Changes to an antibody Fv modelled against a Paenibacillus SpoVT-AbrB domain-containing protein

Target sequence: MLKELKIAIDKQQQVSVRTKDGEITVGLPKHSTDPERVKIYTPNEVVSVPLNEINHVMRIIGLPVK

Starting Fv, with heavy (HC) and light (LC) chains each numbered sequentially: VH: QVQLVQSGGEVKKPGASVKVSCKASGYNFLIGLISWVRQAPGQGLEWMGWIEPSDGETNYEQKFQGRVTMTTDTSTGTAYMELRSLTSDDTAVYYCARGHLNEENLELVNGLAVWGQGTTVTVSS VL: DIQLTQSPDSLAVSLGERATINCKSSQSLLFKYRKKNALAWYQQKPGQPPKLLIYWASTRASGVPDRFSGSGSGTDFTLTISSLQAEDVAVYYCQQNRNQTRTFGGGTKVDIK

A model of the two together, with the target as the first chain:
């Protein structure tokens, strides 16, 4: 799952991230100055997520369904 | 527009199973969770569990553990909830629900913004 | 598991008056890395699915009138209807979204006095 996150950062791809509490965060992942965290840029805020709280990462790759 | 359309009402006998479908449209089915919530006549809302379509992971409320199975068919954008070993206490309206995702900017509303119309399941002898 | 206790069970308020509904959680609902409380409020009228009113404790969902507001943090939360209208007669539920489960409160019925 962290490999998917690295790929998404490198390719500037949006992700869907589920944390241990079941919360879903959707946004653009970027490196944090804290190596134990990732920043996820949502439309409304930047969410700093501890890497050890991440249970699942899905890259969103050109999959809008209409 | 995002819609959740559920299968029709069912009458079951004690001991039977029921499988309710929830057809999603208007959004990327793989993003977010789908929750199942039921409501017995005259009672409050009871969360049953959720499924994440992208990996098939589920989380069930303890009282349903062992009796419920939630699945998805990603090719049709459909979620399913199967409840086994029915008793009269399972008579309720069953809802599927999810957060709202704006597909253009990927804004995800926290909370259950989109609800199916409900499926009445009646369990009687 | 997180338990939610709503009070009162029912409430009668005159038209145009303030209605206040409380929800108390057995554990803090604060998301540290979002600095937001994972609590939602729903309105349900007879024969209808619930309708989302408030999420993140205080954020009004799209299309919800300004008279609905949410407040509180940690374990104590409030839904306020600043000027009750006839169409606000309904049952109101809080819901926690803090942990793996998604518990609802027991509901508060709001009627016109």
């Amino acid at each position: 799952m962290l490999k998917e996150l690295k790929i998404a950062i490198d390719k500037q791809q949006q992700v869907s991230v589920r944390t241990k509490d079941g919360e879903i965060t959707v946004g653009l992942p970027k490196h944090s100055t804290d190596p134990e965290r990732v920043k996820i840029y949502t439309p409304n805020e930047v969410v700093s997520v501890p890497l050890n709280e991440i249970n699942h990462v899905m890259r969103i790759i050109g999959l809008p369904v209409k | 527009q995002v819609q959740l359309v559920q299968s029709g009402g069912e009458v079951k006998k004690p001991g039977a199973s029921v499988k309710v479908s929830c057809k999603a449209s208007g959004y990327n089915f793989l993003i977010g969770l789908i929750s199942w919530v039921r409501q017995a006549p005259g009672q409050g809302l009871e969360w049953m569990g959720w499924i994440e379509p992208s990996d098939g992971e589920t989380n069930y409320e303890q009282k349903f553990q062992g009796r419920v199975t939630m699945t998805t068919d990603t090719s049709t954008g459909t979620a399913y909830m199967e409840l086994r070993s029915l008793t009269s206490d399972d008579t309720a309206v069953y809802y599927c629900a999810r957060g709202h995702l704006n597909e253009e900017n990927l804004e995800l509303v926290n909370g259950l913004a989109v609800w199916g119309q409900g499926t009445t399941v009646t369990v009687s002898s | 598991d997180i338990q939610l206790t709503q009070s009162p069970d029912s409430l009668a308020v005159s038209l145009g008056e303030r209605a206040t509904i409380n929800c108390k959680s057995s554990q803090s609902l604060l998301f540290k890395y979002r600095k937001k409380n994972a609590l939602a409020w729903y309105q349900q009228k007879p024969g209808q699915p619930p309708k989302l009113l408030i999420y993140w404790a205080s954020t009004r969902a799209s299309g919800v009138p300004d008279r609905f507001s949410g407040s509180g943090s940690g374990t104590d939360f409030t839904l306020t209807i600043s000027s009750l209208q006839a169409e606000d007669v309904a049952v109101y539920y809080c819901q926690q979204n803090r942990n793996q489960t998604r518990t609802f409160g027991g509901g508060t019925k709001v009627d016109i006095k």

All structures and outcomes here came from prediction, not from laboratory measurement.

Mutant 1. With HC L33->G in CDR-H1, predicted binding was greatly reduced. The leucine had rested against target I24, and the mutant could not be placed reliably. Glycine probably left a hydrophobic gap and may have loosened the loop. The starting design remained the parent.

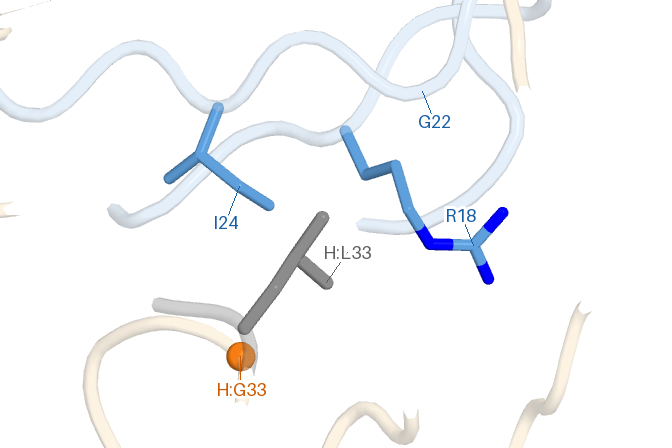
HC L33->G overlaid on the parent's pose near target R18, G22 and I24, with the old side chain gray, the new orange and target residues blue. Throughout, dashed lines are the polar contacts of just the one model drawn; only those that persist from model to model count as bonds in the text.

Mutant 2. HC D55->T in CDR-H2 was a neutral change in the prediction and was not kept. Threonine still touched target H56 but gave up the salt bridge to target R18. HC E57 formed one instead, which may have compensated.

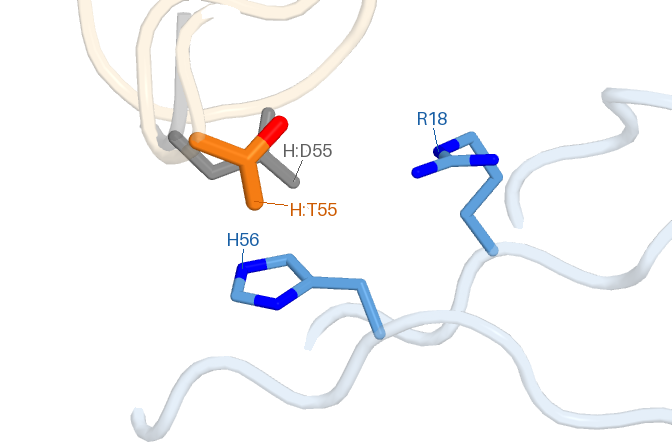
HC D55->T with target R18 and H56.

Mutant 3. HC N28->D in CDR-H1 with LC R34->D in CDR-L1 made a far inferior predicted binder and was dropped. No dependable pose emerged. HC N28 had touched target L63, while LC R34 had formed salt bridges to target E23 and E45 and a hydrogen bond to T25. An aspartate facing those glutamates was probably repelled, though neither change was tested alone.

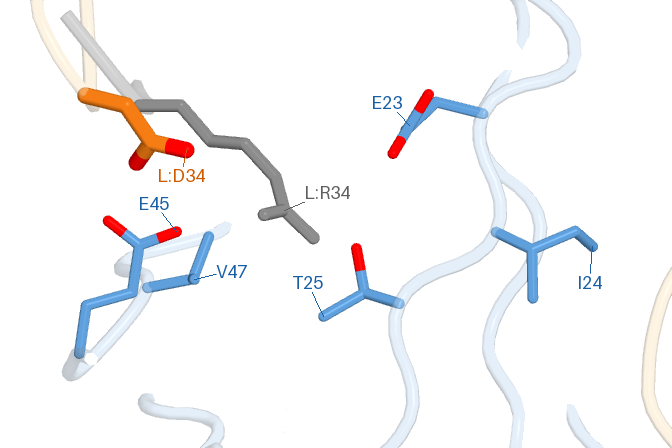
LC R34->D overlaid on the parent's pose near target E23, T25, E45 and V47.

Mutant 4. Per the model, LC F31->Y in CDR-L1 left recognition about the same, so the parent stayed. The ring still lay against target D21 and E23, and tyrosine added hydrogen bonds to T19 and D21. Such bonds replace bonds to water, so they may bring little net gain.

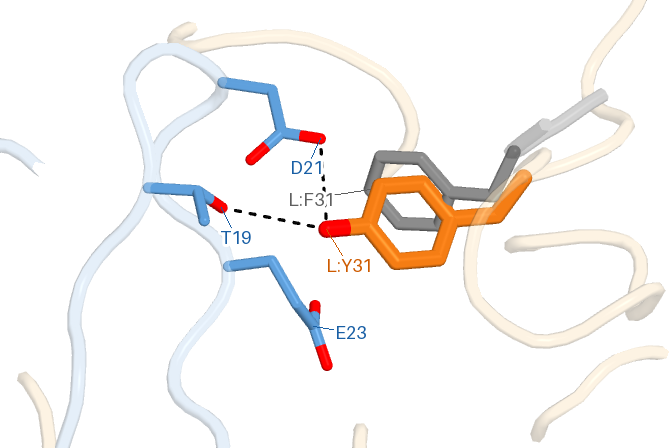
LC F31->Y with target T19, D21 and E23.

Mutant 5. With HC E52->D in CDR-H2, predicted binding was greatly enhanced, and this became the parent. Aspartate retained the packing and salt bridge with target R18 but lost a hydrogen bond to H56. The contacts did not explain the gain, although the shorter acid may have held the arginine with less strain.

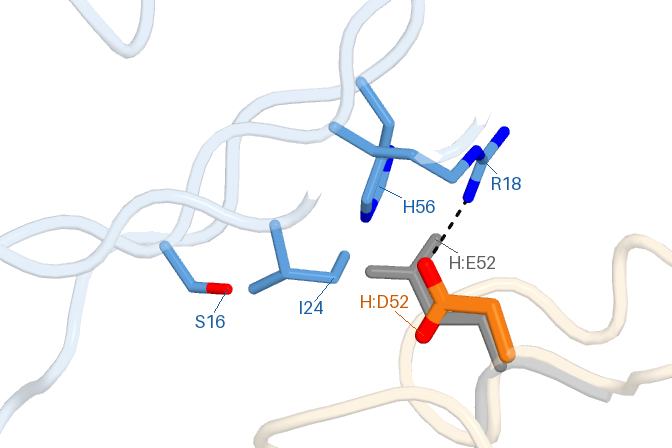
HC E52->D with target S16, R18, I24 and H56.

Mutant 6. HC L33->I with LC R102->P in CDR-L3 was a large predicted setback and was discarded. The model found no convincing pose. Isoleucine branches nearer the backbone than leucine and may have fitted target I24 poorly, while proline could not supply arginine's hydrogen bond to the target G22 backbone. Either could have been responsible.

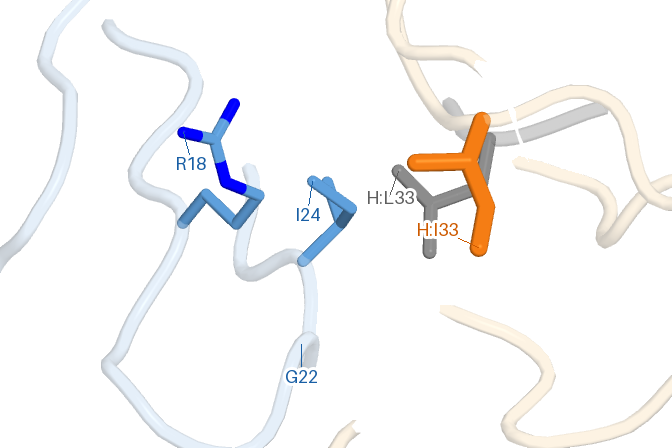
HC L33->I overlaid on the parent's pose near target R18, G22 and I24.

Mutant 7. LC N97->Y with LC N99->S, both in CDR-L3, made a superior predicted binder and the next parent. Both positions only grazed target D21 before and after, and the tyrosine also brushed E23. Such faint contacts explained little; one or both changes may have helped shape the loop.

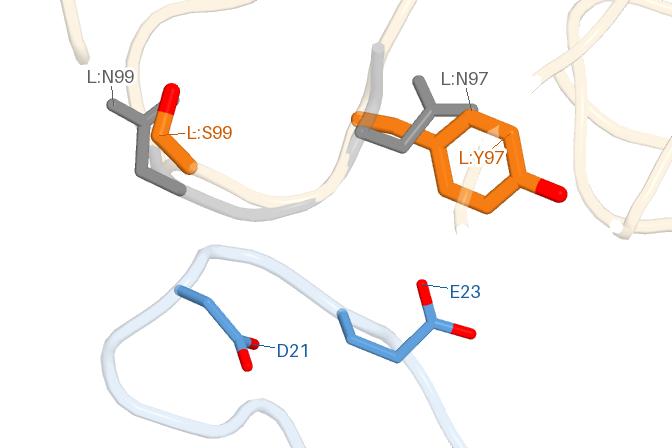
LC N97->Y and LC N99->S with target D21 and E23.

Mutant 8. Per the model, HC I31->M in CDR-H1 with HC N110->K in CDR-H3 severely impaired recognition, and neither was kept. Methionine retained target I60 and reached V26. Lysine replaced a hydrogen bond to target E23 with a salt bridge and bonded to the I24 backbone. These favorable-looking contacts did not explain the loss, but confining long, flexible side chains can be costly.

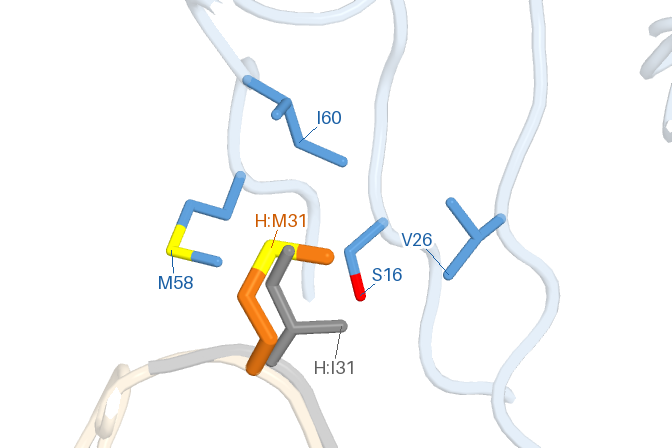
HC I31->M with target S16, V26, M58 and I60.

Mutant 9. With HC N28->Y and LC A61->F in CDR-L2, predicted binding was enhanced, and both were carried forward. HC N28 had no consistent contact in this parent, whereas tyrosine lay against target L63. HC L106 exchanged target L63 for I60, and HC L108 gained target V26. LC position 61 made no stable contact in either form, so better hydrophobic packing by the HC was the likelier, though unproven, explanation.

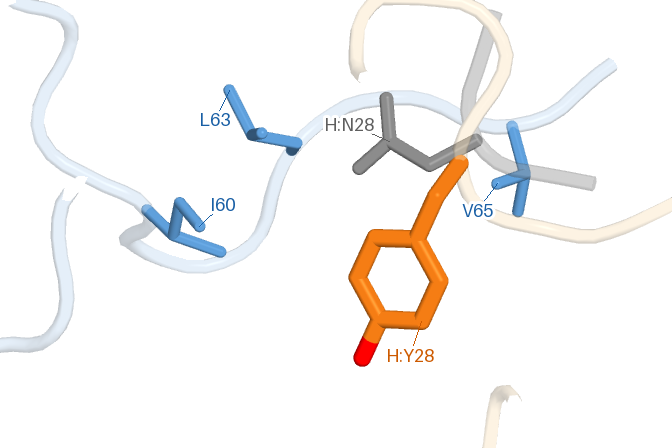
HC N28->Y with target I60, L63 and V65.

Mutant 10. HC I31->N with LC Q100->D in CDR-L3 was a large predicted setback, leaving the parent unchanged. Asparagine only skimmed target I60, where isoleucine had packed. Aspartate preserved the backbone pairing with target D21 but lost glutamine's hydrogen bond to the K20 backbone. Weaker packing and an acid placed beside an acid could both have contributed.

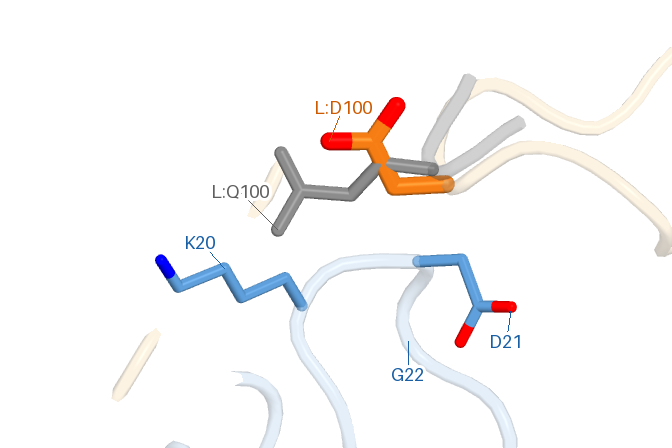
LC Q100->D with target K20, D21 and G22.

Mutant 11. HC D52->E with LC R102->W made a far inferior predicted binder and was rejected. Glutamate maintained the salt bridge to target R18, but HC W50 lost its contact there. Tryptophan gave up arginine's hydrogen bonds to the backbone of target D21 and G22. Since undoing mutant 5 could itself account for a large loss, the tryptophan's cost remained unknown.

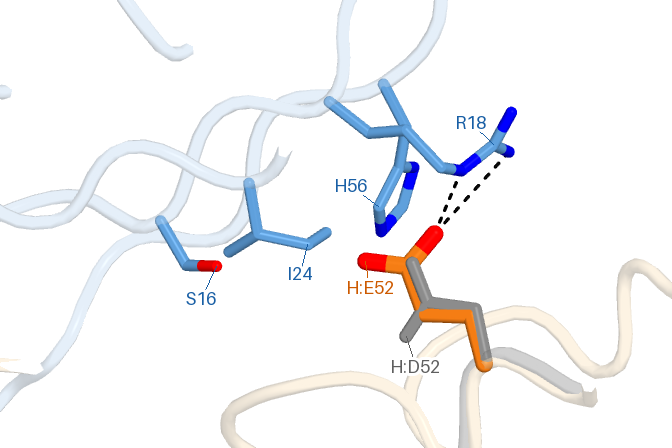
HC D52->E with target S16, R18, I24 and H56.

Mutant 12. Per the model, HC N110->T left recognition essentially intact, and it was not adopted. Threonine still hydrogen-bonded to target E23 and now packed against it, but lost the bond to the I24 backbone. Either small polar residue seemed to serve here.

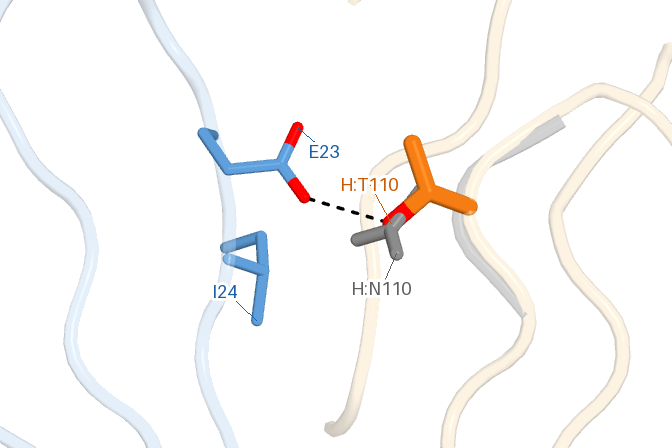
HC N110->T with target E23 and I24.

Mutant 13. With HC I31->T and LC R98->Q in CDR-L3, predicted binding was reduced, and the parent stayed. Threonine traded packing on target I60 for glancing contacts with S16, V26, M58 and I60. Glutamine lost arginine's salt bridge to target D21. This mutant alone could not separate the two effects.

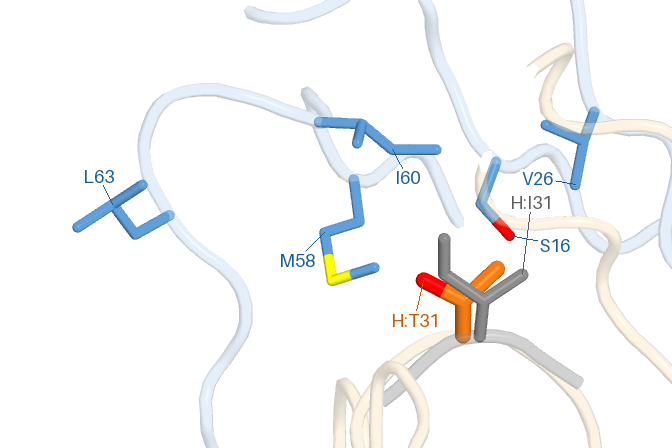
HC I31->T with target S16, V26, M58, I60 and L63.

Mutant 14. HC L30->A in CDR-H1 with LC R34->I was a large predicted setback and was set aside. Alanine still touched target M58, though with less surface to offer. Isoleucine still met target V47 but lost the hydrogen bond to T25 and the salt bridge to E45. Together with mutant 3, this suggested a need for LC R34, although both carried a second change.

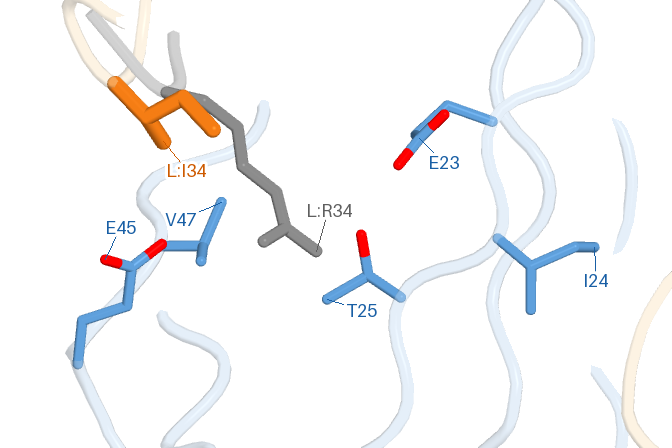
LC R34->I with target E23, T25, E45 and V47.

Mutant 15. HC I31->T alone made an inferior predicted binder and was not kept. Packing on target I60 again gave way to marginal contacts. The decline resembled that of mutant 13, suggesting that LC R98->Q had added little harm. Since the methionine and asparagine mutants also fared badly, isoleucine's shape may have mattered along with its hydrophobicity.

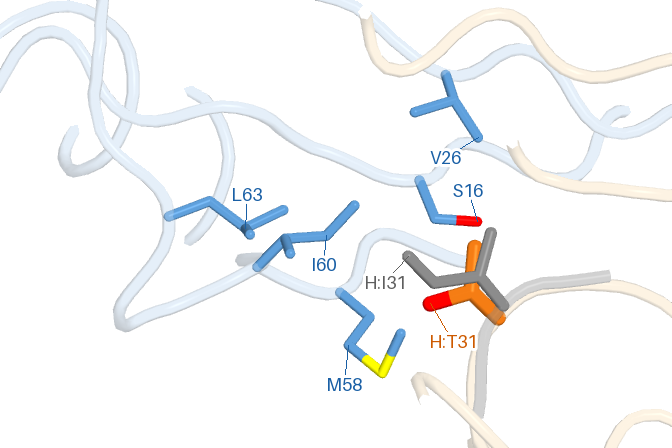
HC I31->T with target S16, V26, M58, I60 and L63.

Mutant 16. Per the model, HC S54->L in CDR-H2 with HC E107->F in CDR-H3 severely impaired recognition, and both were dropped. Leucine touched target H56 and M58 but lost serine's hydrogen bond to H56. Phenylalanine touched target P43 and N44 but lost glutamate's bond to N44. HC W50 also lost contact with target R18. Nonpolar bulk apparently suited at least one site poorly.

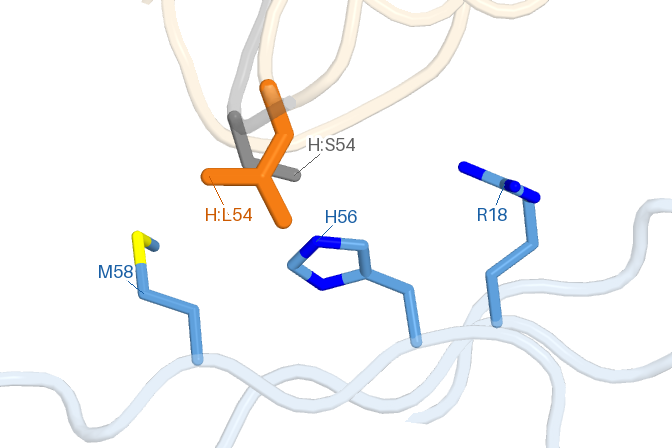
HC S54->L with target R18, H56 and M58.

The best design was mutant 9, carrying HC N28->Y, HC E52->D, LC A61->F, LC N97->Y and LC N99->S. It was predicted to bind far better than the start, with a confidently modelled interface.

Final sequence: VH: QVQLVQSGGEVKKPGASVKVSCKASGYYFLIGLISWVRQAPGQGLEWMGWIDPSDGETNYEQKFQGRVTMTTDTSTGTAYMELRSLTSDDTAVYYCARGHLNEENLELVNGLAVWGQGTTVTVSS VL: DIQLTQSPDSLAVSLGERATINCKSSQSLLFKYRKKNALAWYQQKPGQPPKLLIYWASTRFSGVPDRFSGSGSGTDFTLTISSLQAEDVAVYYCQQYRSQTRTFGGGTKVDIK

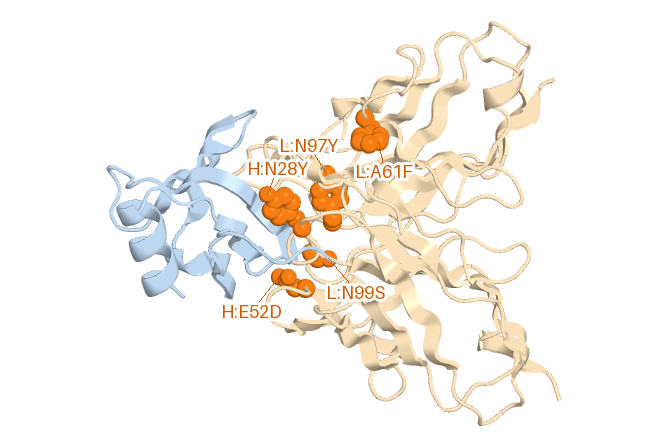
The whole final complex, with the target pale blue, the binder pale orange and side chains that differ from the start as orange spheres.

The predictions favored a short acid at HC 52 against target R18, alongside HC W50 and HC D55, the last of which tolerated threonine. They favored fitted hydrophobic side chains across target I24, V26, M58, I60 and L63, supplied by HC Y28, L30, I31, L33, L106 and L108. The clearest evidence was against glycine at HC 33 and threonine at HC 31.

Around target D21, G22, E23 and E45, the preferred design offered positive charges and hydrogen-bond donors, notably LC R34, Q100 and R102, plus a small polar residue at HC 110. Paired changes argued, less certainly, against acids on this face, a lysine at HC 110, and nonpolar replacements for the hydrogen-bonding LC R34, LC R102, HC S54 and HC E107. Overall, the predictions favored matching side-chain length and shape to each site over simply adding contacts.